The target was the ribosome maturation factor RimM from Peptoniphilaceae, with this sequence: MNEKDKVLVGEITSAHGIRGMVKVYPSTDTPERLAEIQRIYLGDDTSLREIESSSVQKSMVLLKIEGIDDRNASERLRGVKLYIPLEDRKPLEEGQFFIDDLIDLPVYTVEGDSIGNVSDILTQHVNDILVIRDEGKEHLIPFVGAFIKSVEEDRIIVDPIEGMLS

The starting design was a 73-residue minibinder: SNPYVNIKKNEKAFVAVLKALRKAGVKPKEYGNVSEEARQAGLKAARKYIKDKGEAKQFLKEVIKMLNIAFSR

Predicted starting complex, target first:
């Protein structure tokens, strides 16, 4: 199992109690998302383990993991990272795109003009901003359907308004 | 984690505000200093989609901020 086949969801920080529970620092959007996960990989282990119970404790999550049944076992897991299979990640809704899938994509206008490649995405409260680099220039385009006309596997098509392309 | 973005997030309200601000004469370089008249036009447009006036005012403020960033080069 290599890292592109699994998704990091947290890291074990300590044992909790004497029955093998662990305290986990989540890498998910919220602790509640981690608490919903039903099966995980422990570190480099290639076998899946069921999550037998979970609870949110402030910004952390307490997990009971299949086969981890006493404090000796749970103490040995300190620092171990938790992953889920790629297919278990939350499916995207229509109109949603993973940021990692957008980086480096070539960007064209609806007229067919190349304006560079995606170099970054700036997170904002309302909508995010697509940063496009073109030979030392940067173009900033709000990531909204008014301007983003197509997001394809190998390119993005935009229709910016006057002034967005300097 | 695996963060994502969404092109449909607030799209109808965003487009309505943008169209209202442009119709009120706001130019690309002017989003850092939007007149009260233009803000009122934007608020009216936002209110078509956001019933709470306080929320619509906050939405308008954030849209103007985002457009100012997008046009600041």
């Amino acid at each position: 199992m290599n890292e592109k086949d699994k998704v990091l969801v947290g890291e074990i920080t300590s044992a909790h109690g004497i029955r093998g529970m662990v305290k986990v620092y989540p890498s998910t959007d919220t602790p509640e998302r981690l608490a919903e996960i039903q099966r995980i990989y422990l570190g480099d282990d290639t076998s899946l383990r069921e999550i037998e119970s979970s609870s949110v404790q402030k910004s952390m999550v307490l997990l009971k993991i299949e086969g981890i049944d006493d404090r000796n076992a749970s103490e040995r897991l300190r620092g171990v990272k938790l992953y889920i299979p790629l297919e278990d990640r939350k499916p995207l809704e229509e109109g949603q795109f993973f940021i990692d899938d957008l980086i480096d994509l070539p960007v064209y206008t609806v007229e067919g003009d190349s304006i560079g490649n995606v170099s970054d995405i700036l997170t904002q409260h309302v909508n995010d901003i697509l940063v496009i680099r073109d030979e030392g220039k940067e173009h900033l385009i709000p990531f909204v359907g008014a301007f983003i006309k197509s997001v394809e596997e190998d390119r993005i098509i935009v229709d910016p308004i006057e002034g967005m392309l300097s | 984690s695996n963060p994502y973005v969404n092109i449909k997030k607030n799209e109808k309200a965003f487009v309505a505000v943008l169209k209202a601000l442009r119709k009120a004469g706001v130019k690309p370089k002017e989003y850092g200093n939007v007149s009260e008249e233009a803000r009122q036009a934007g608020l009216k447009a936002a209110r078509k989609y956001i019933k709470d006036k306080g929320e619509a005012k906050q939405f308008l403020k954030e849209v103007i901020k985002m457009l100012n960033i997008a046009f600041s080069r």

The site combined an exposed strand with several loops and a hydrophobic patch. The binder's N-terminal segment paired with the target backbone at Gly95, Phe97 and Ile99, and its following loop met target His125 to Asn127. Its first helix lay against target Val144 to Phe147, while its third covered target Val126, Ile129, Pro142 and Met164. All structures and outcomes described here were computed, and none rests on a binding measurement. Each variant was built on and compared with the current lead, initially the starting design.

## Variant 1: P3Y + K9R

P3Y + K9R left the ranking essentially unchanged and was not retained. Binder Tyr3 kept the backbone hydrogen bond to target Ile99 but lost proline's packing there. Binder Arg9 preserved the lysine's contacts and added a salt bridge to target Asp128, without evident net benefit.

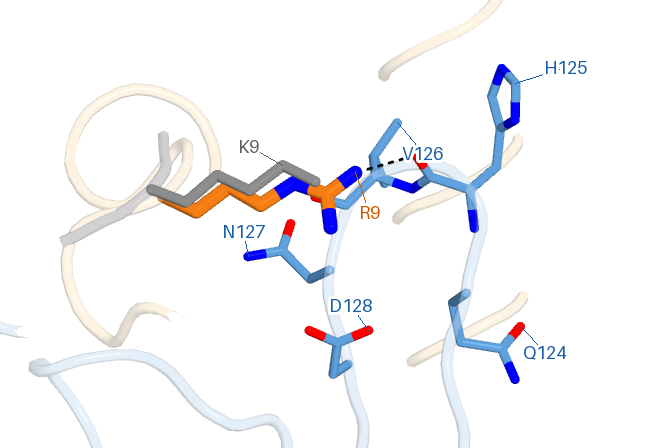
K9R beside target His125 to Asp128, with the old side chain gray, the new one orange and target residues blue. Dashes in these pictures mark polar contacts in a single prediction; some don't hold up in repeat predictions, and the text doesn't count them.

## Variant 2: N2L + F14D

N2L + F14D ranked lower. Binder Leu2 lost the asparagine's contact with target Phe98. In the first helix, Phe14 had rested against target Val144 and Phe147, whereas aspartate only grazed Val144. A short, charged side chain probably suited this nonpolar surface poorly, although either mutation could have contributed.

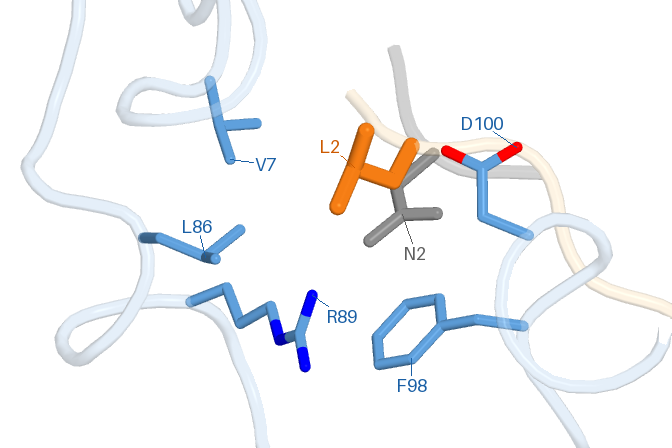
N2L with target Arg89, Phe98 and Asp100.

## Variant 3: I7F + K8N

I7F + K8N gave a predicted loss. Binder Phe7 occupied the isoleucine's place among target Phe97, Phe143 and Ile148, but its backbone no longer bonded to Gly145, perhaps because of the bulkier ring. Binder Asn8 exchanged a salt bridge with target Glu94 for hydrogen bonds to the backbone of Phe143 and Gly145.

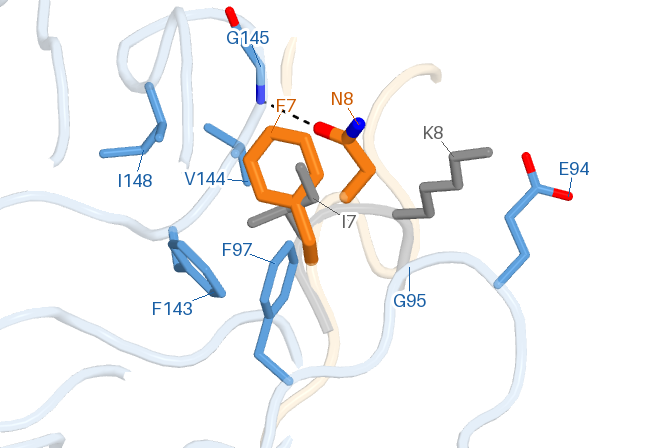
I7F + K8N among target Glu94, Phe97, Phe143, Gly145 and Ile148.

## Variant 4: N10G + L18F

With N10G + L18F, the design ranked lower. Glycine removed the hydrogen bond from binder Asn10 to the backbone of target Val126 and may have loosened the loop. Binder Phe18 met target Phe147 and Ile161 as leucine had, so its extra size brought no new partner.

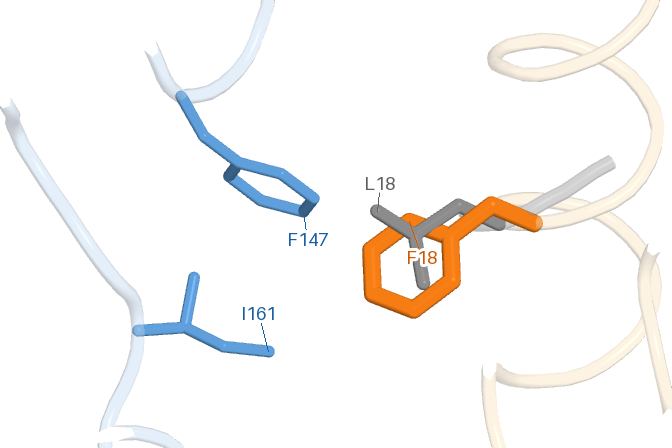
L18F beside target Phe147 and Ile161.

## Variant 5: F14A + F59I

A predicted loss followed F14A + F59I. Binder Ala14 fell short of target Val144 and Phe147, and binder Ile59 only brushed target Val126, which phenylalanine had covered. Reduced hydrophobic burial by both helices was a plausible cause.

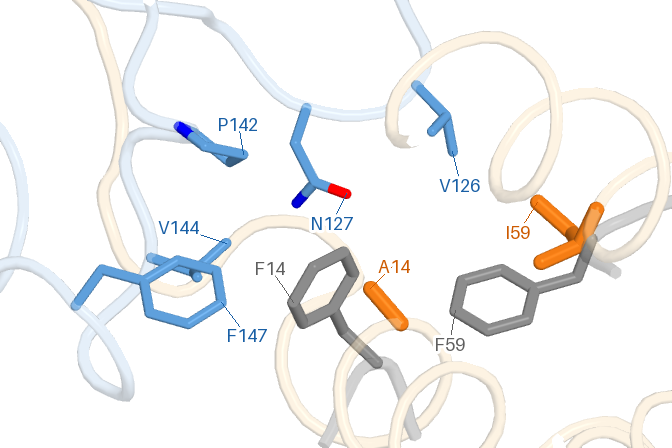
F14A + F59I with target Val126, Val144 and Phe147.

## Variant 6: S1L + N10T

S1L + N10T ranked far lower. The binder's first residue made little contact in either form. Binder Thr10 bonded to target Asn127 in place of the Val126 backbone, and the bonds from binder Ile7 and Glu11 to target Gly145 and Ala146 disappeared. The branched threonine may have distorted the loop, but its effect was not isolated.

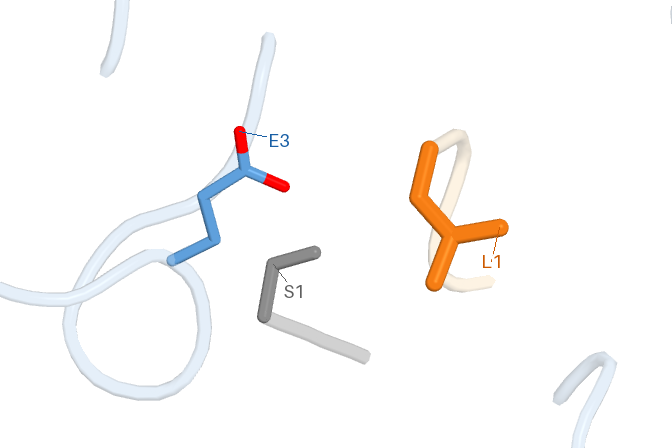
S1L near target Glu3, with the old binder laid onto the new pose.

## Variant 7: K9L + R22E

K9L + R22E ranked level with the current lead, which stayed in place. Binder Leu9 gave up the lysine's hydrogen bonds to target His125 and Val126 but kept its backbone bond to Asn127. Binder residue 22 remained at the fringe of target Ile161. Neither positive charge appeared essential.

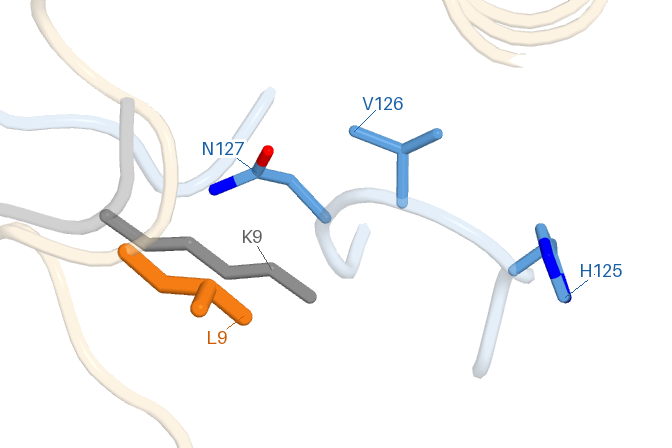
K9L beside target His125, Val126 and Asn127.

## Variant 8: P3Y + M66L

P3Y + M66L produced a predicted gain and became the current lead. In the binder's third helix, Leu66 kept methionine's contacts with target Asn127, Ile129 and Pro142 and also reached Gln124 and Val126. Binder Tyr3 again held the backbone bond to target Ile99. Since P3Y had appeared in a neutral variant, leucine was the likelier contributor, perhaps through a closer fit against the target loop.

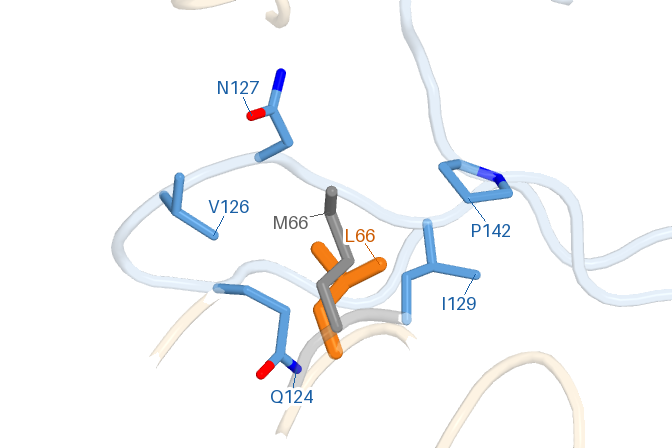
M66L among target Gln124, Val126, Asn127, Ile129 and Pro142.

## Variant 9: Y4M + R22Y

Y4M + R22Y ranked lower than the new lead. On the binder strand, Met4 still touched target Leu92 and Phe98 but lost Gln96, suggesting that a flat ring covered this surface better. Binder Tyr22 lacked even the arginine's marginal contact with target Ile161.

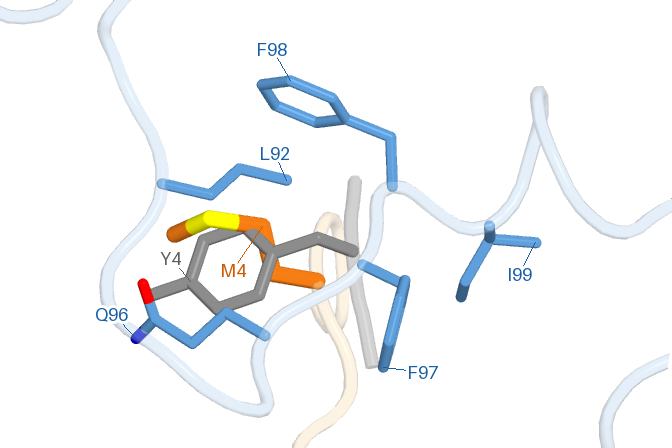
Y4M with target Leu92, Gln96 and Phe98.

## Variant 10: E11D + F14G

E11D + F14G caused a large predicted loss. Binder Glu11 had bonded to the backbone of target Ala146, and binder Phe14 had covered target Pro142, Val144 and Phe147. The variant could not be placed reliably, so its contacts were unknown. Shortening both side chains plausibly removed the helix's hold on this loop, and glycine may also have destabilized the helix.

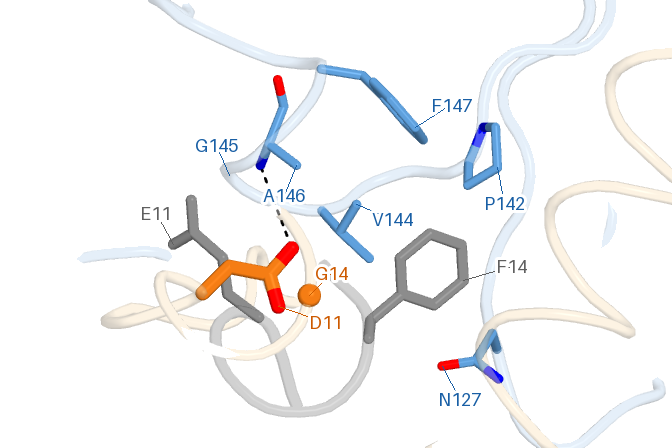
E11D + F14G with target Pro142 and Val144 to Phe147.

## Variant 11: K9H + E11D

The K9H + E11D variant ranked far lower. Binder His9 bonded to the backbone of target Val126 instead of His125. Binder Asp11 bonded to target Gly145 instead of Ala146 and lost glutamate's packing against Gly145. Given the earlier tolerance at binder position 9, the result suggested that reach mattered at position 11 even when charge was conserved.

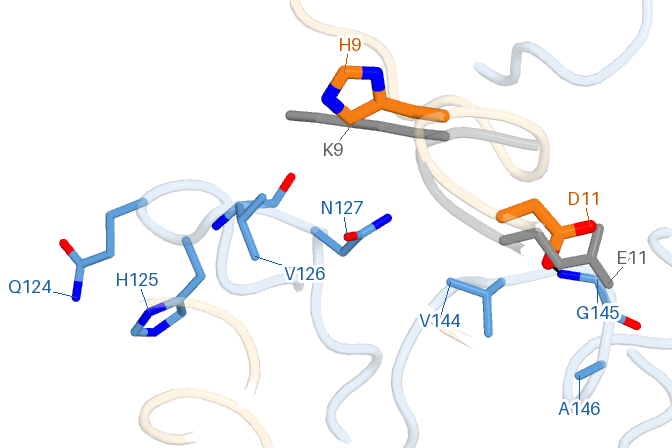
K9H + E11D with target His125 to Asn127, Gly145 and Ala146.

## Variant 12: A70V + R73Q

A70V + R73Q ranked higher, and both mutations were carried forward. Binder Ala70 had touched only target Pro142, whereas valine also reached Ile129, Leu140 and Met164, apparently filling spare hydrophobic space. At the binder's C-terminus, Gln73 settled against target Leu140, replacing arginine's glancing contacts with Glu138 and Ser166. The two contributions could not be separated.

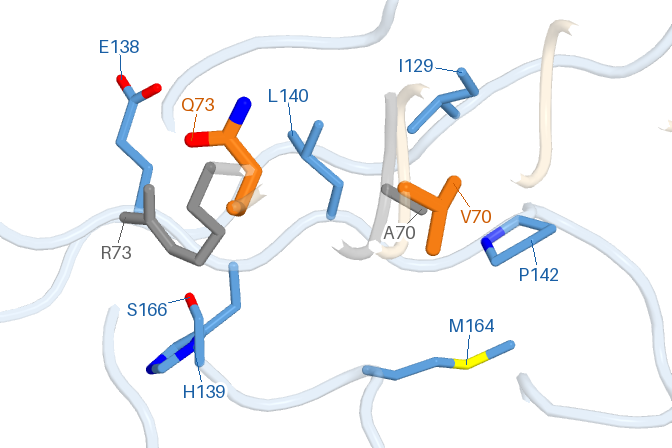
A70V + R73Q among target Ile129, Glu138, Leu140, Pro142 and Met164.

## Variant 13: F14Y + F71W

For F14Y + F71W, the predicted loss was large. Binder Tyr14 touched target Pro142, Val144 and Phe147, where the current lead's phenylalanine touched only Pro142. Binder Trp71 kept its packing against target Ile161, Gly163 and Met164 and added a hydrogen bond to the Gly163 backbone. These contacts did not explain the outcome, although losses at binder Asn10, Pro28 and Val70 hinted that the larger rings displaced other residues.

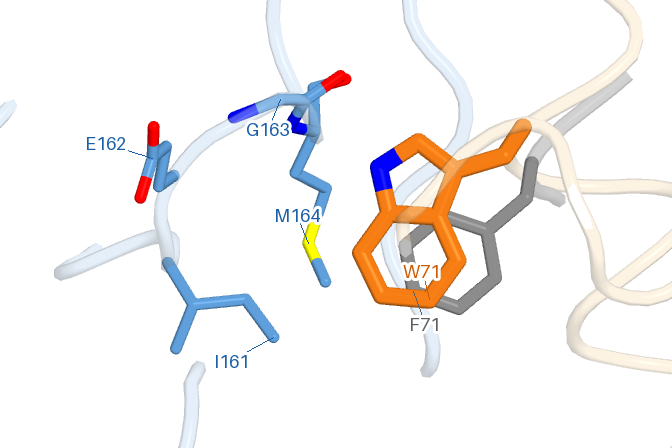
F71W beside target Ile161 to Met164.

## Variant 14: K9F + E11H

K9F + E11H ranked far below the current lead. Binder Phe9 lost the backbone bond to target Asn127 and lay against Gly95 instead. Binder His11 made neither of glutamate's hydrogen bonds to target Gly145 and Ala146. Histidine was probably a poor substitute for a carboxylate facing backbone amides, though the rearranged binder loop may have shared the cost.

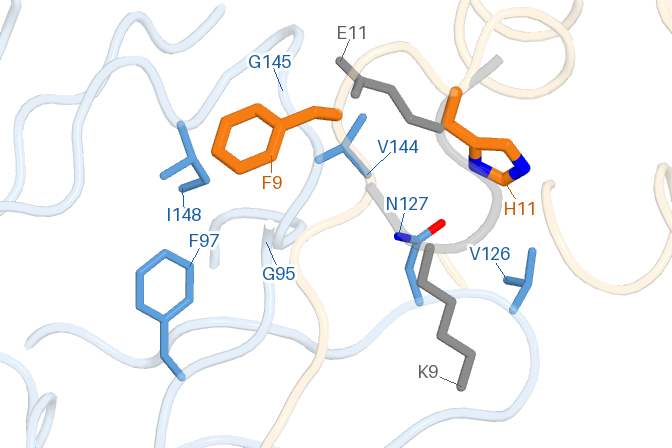
K9F + E11H with target Gly95, Val126, Asn127, Val144 and Gly145.

## Variant 15: Y4D + K9Y

A large predicted loss accompanied Y4D + K9Y. In the current lead, binder Tyr4 covered target Leu92, Gln96 and Phe98 and hydrogen-bonded to target Asp29. Aspartate gave up that packing and placed a negative charge near the same Asp29, where repulsion would be expected. Binder Tyr9 held no stable contact, losing the bond to target Asn127.

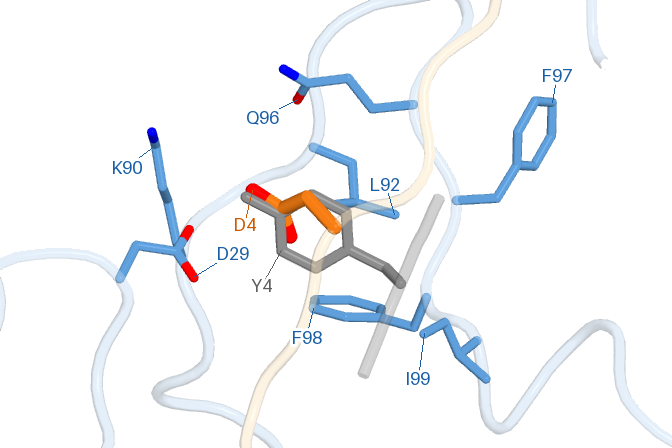
Y4D with target Asp29, Leu92, Gln96 and Phe98.

## Variant 16: V5W + N6H

V5W + N6H ranked far lower. Binder Trp5 kept the backbone pairing with target Phe97 but lost valine's contacts with Ile99 and Asp128, while binder His6 touched target Gln96 as asparagine had. Binder Ile7 also parted from target Phe97 and Phe143, suggesting that the indole crowded the surface these two binder positions shared.

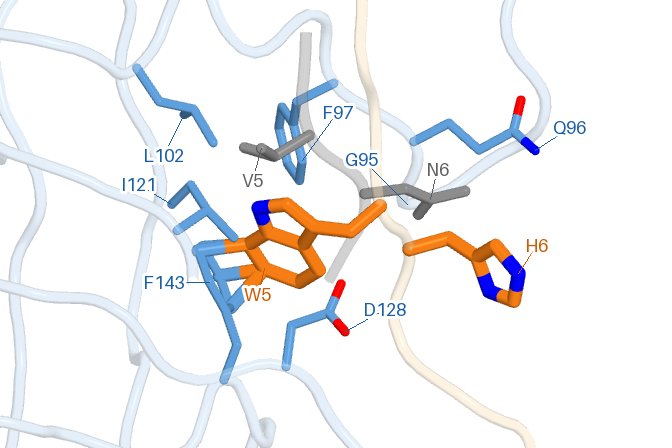
V5W + N6H with target Gln96, Phe97, Asp128 and Phe143.

## The resulting design and the target's preferences

The best design was variant 12, which carried P3Y + M66L + A70V + R73Q and ranked far higher than the start, with a confidently predicted interface: SNYYVNIKKNEKAFVAVLKALRKAGVKPKEYGNVSEEARQAGLKAARKYIKDKGEAKQFLKEVIKLLNIVFSQ

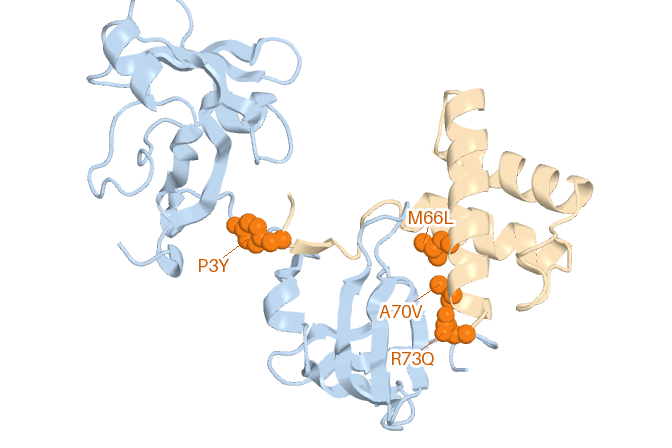
The final complex, with the target pale blue, the binder pale orange and side chains that differ from the start shown as orange spheres.

Because mutations came in pairs, preferences at single positions remain inferences. The predictions favored a binder strand paired with the target backbone, carrying an aromatic Tyr4 over target Leu92 and Phe98, and compact, branched Val5 and Ile7 against target Phe143. They also favored binder Asn10 and the long carboxylate of Glu11 as hydrogen-bond partners for the target's loops. On the binder helices, the preferred side chains were hydrophobic and closely sized: phenylalanine at 14, 59 and 71, leucine at 18, and Leu66 and Val70 over target Ile129 and Pro142.

Binder positions 3 and 9 appeared more permissive, although every variant with a ring at 9 ranked far lower. The predictions argued against acidic residues at binder positions 4 and 14, bulky rings at 5 and 7, replacement of Asn10 or Glu11, truncation of Phe14, and enlarging Phe14 and Phe71 together.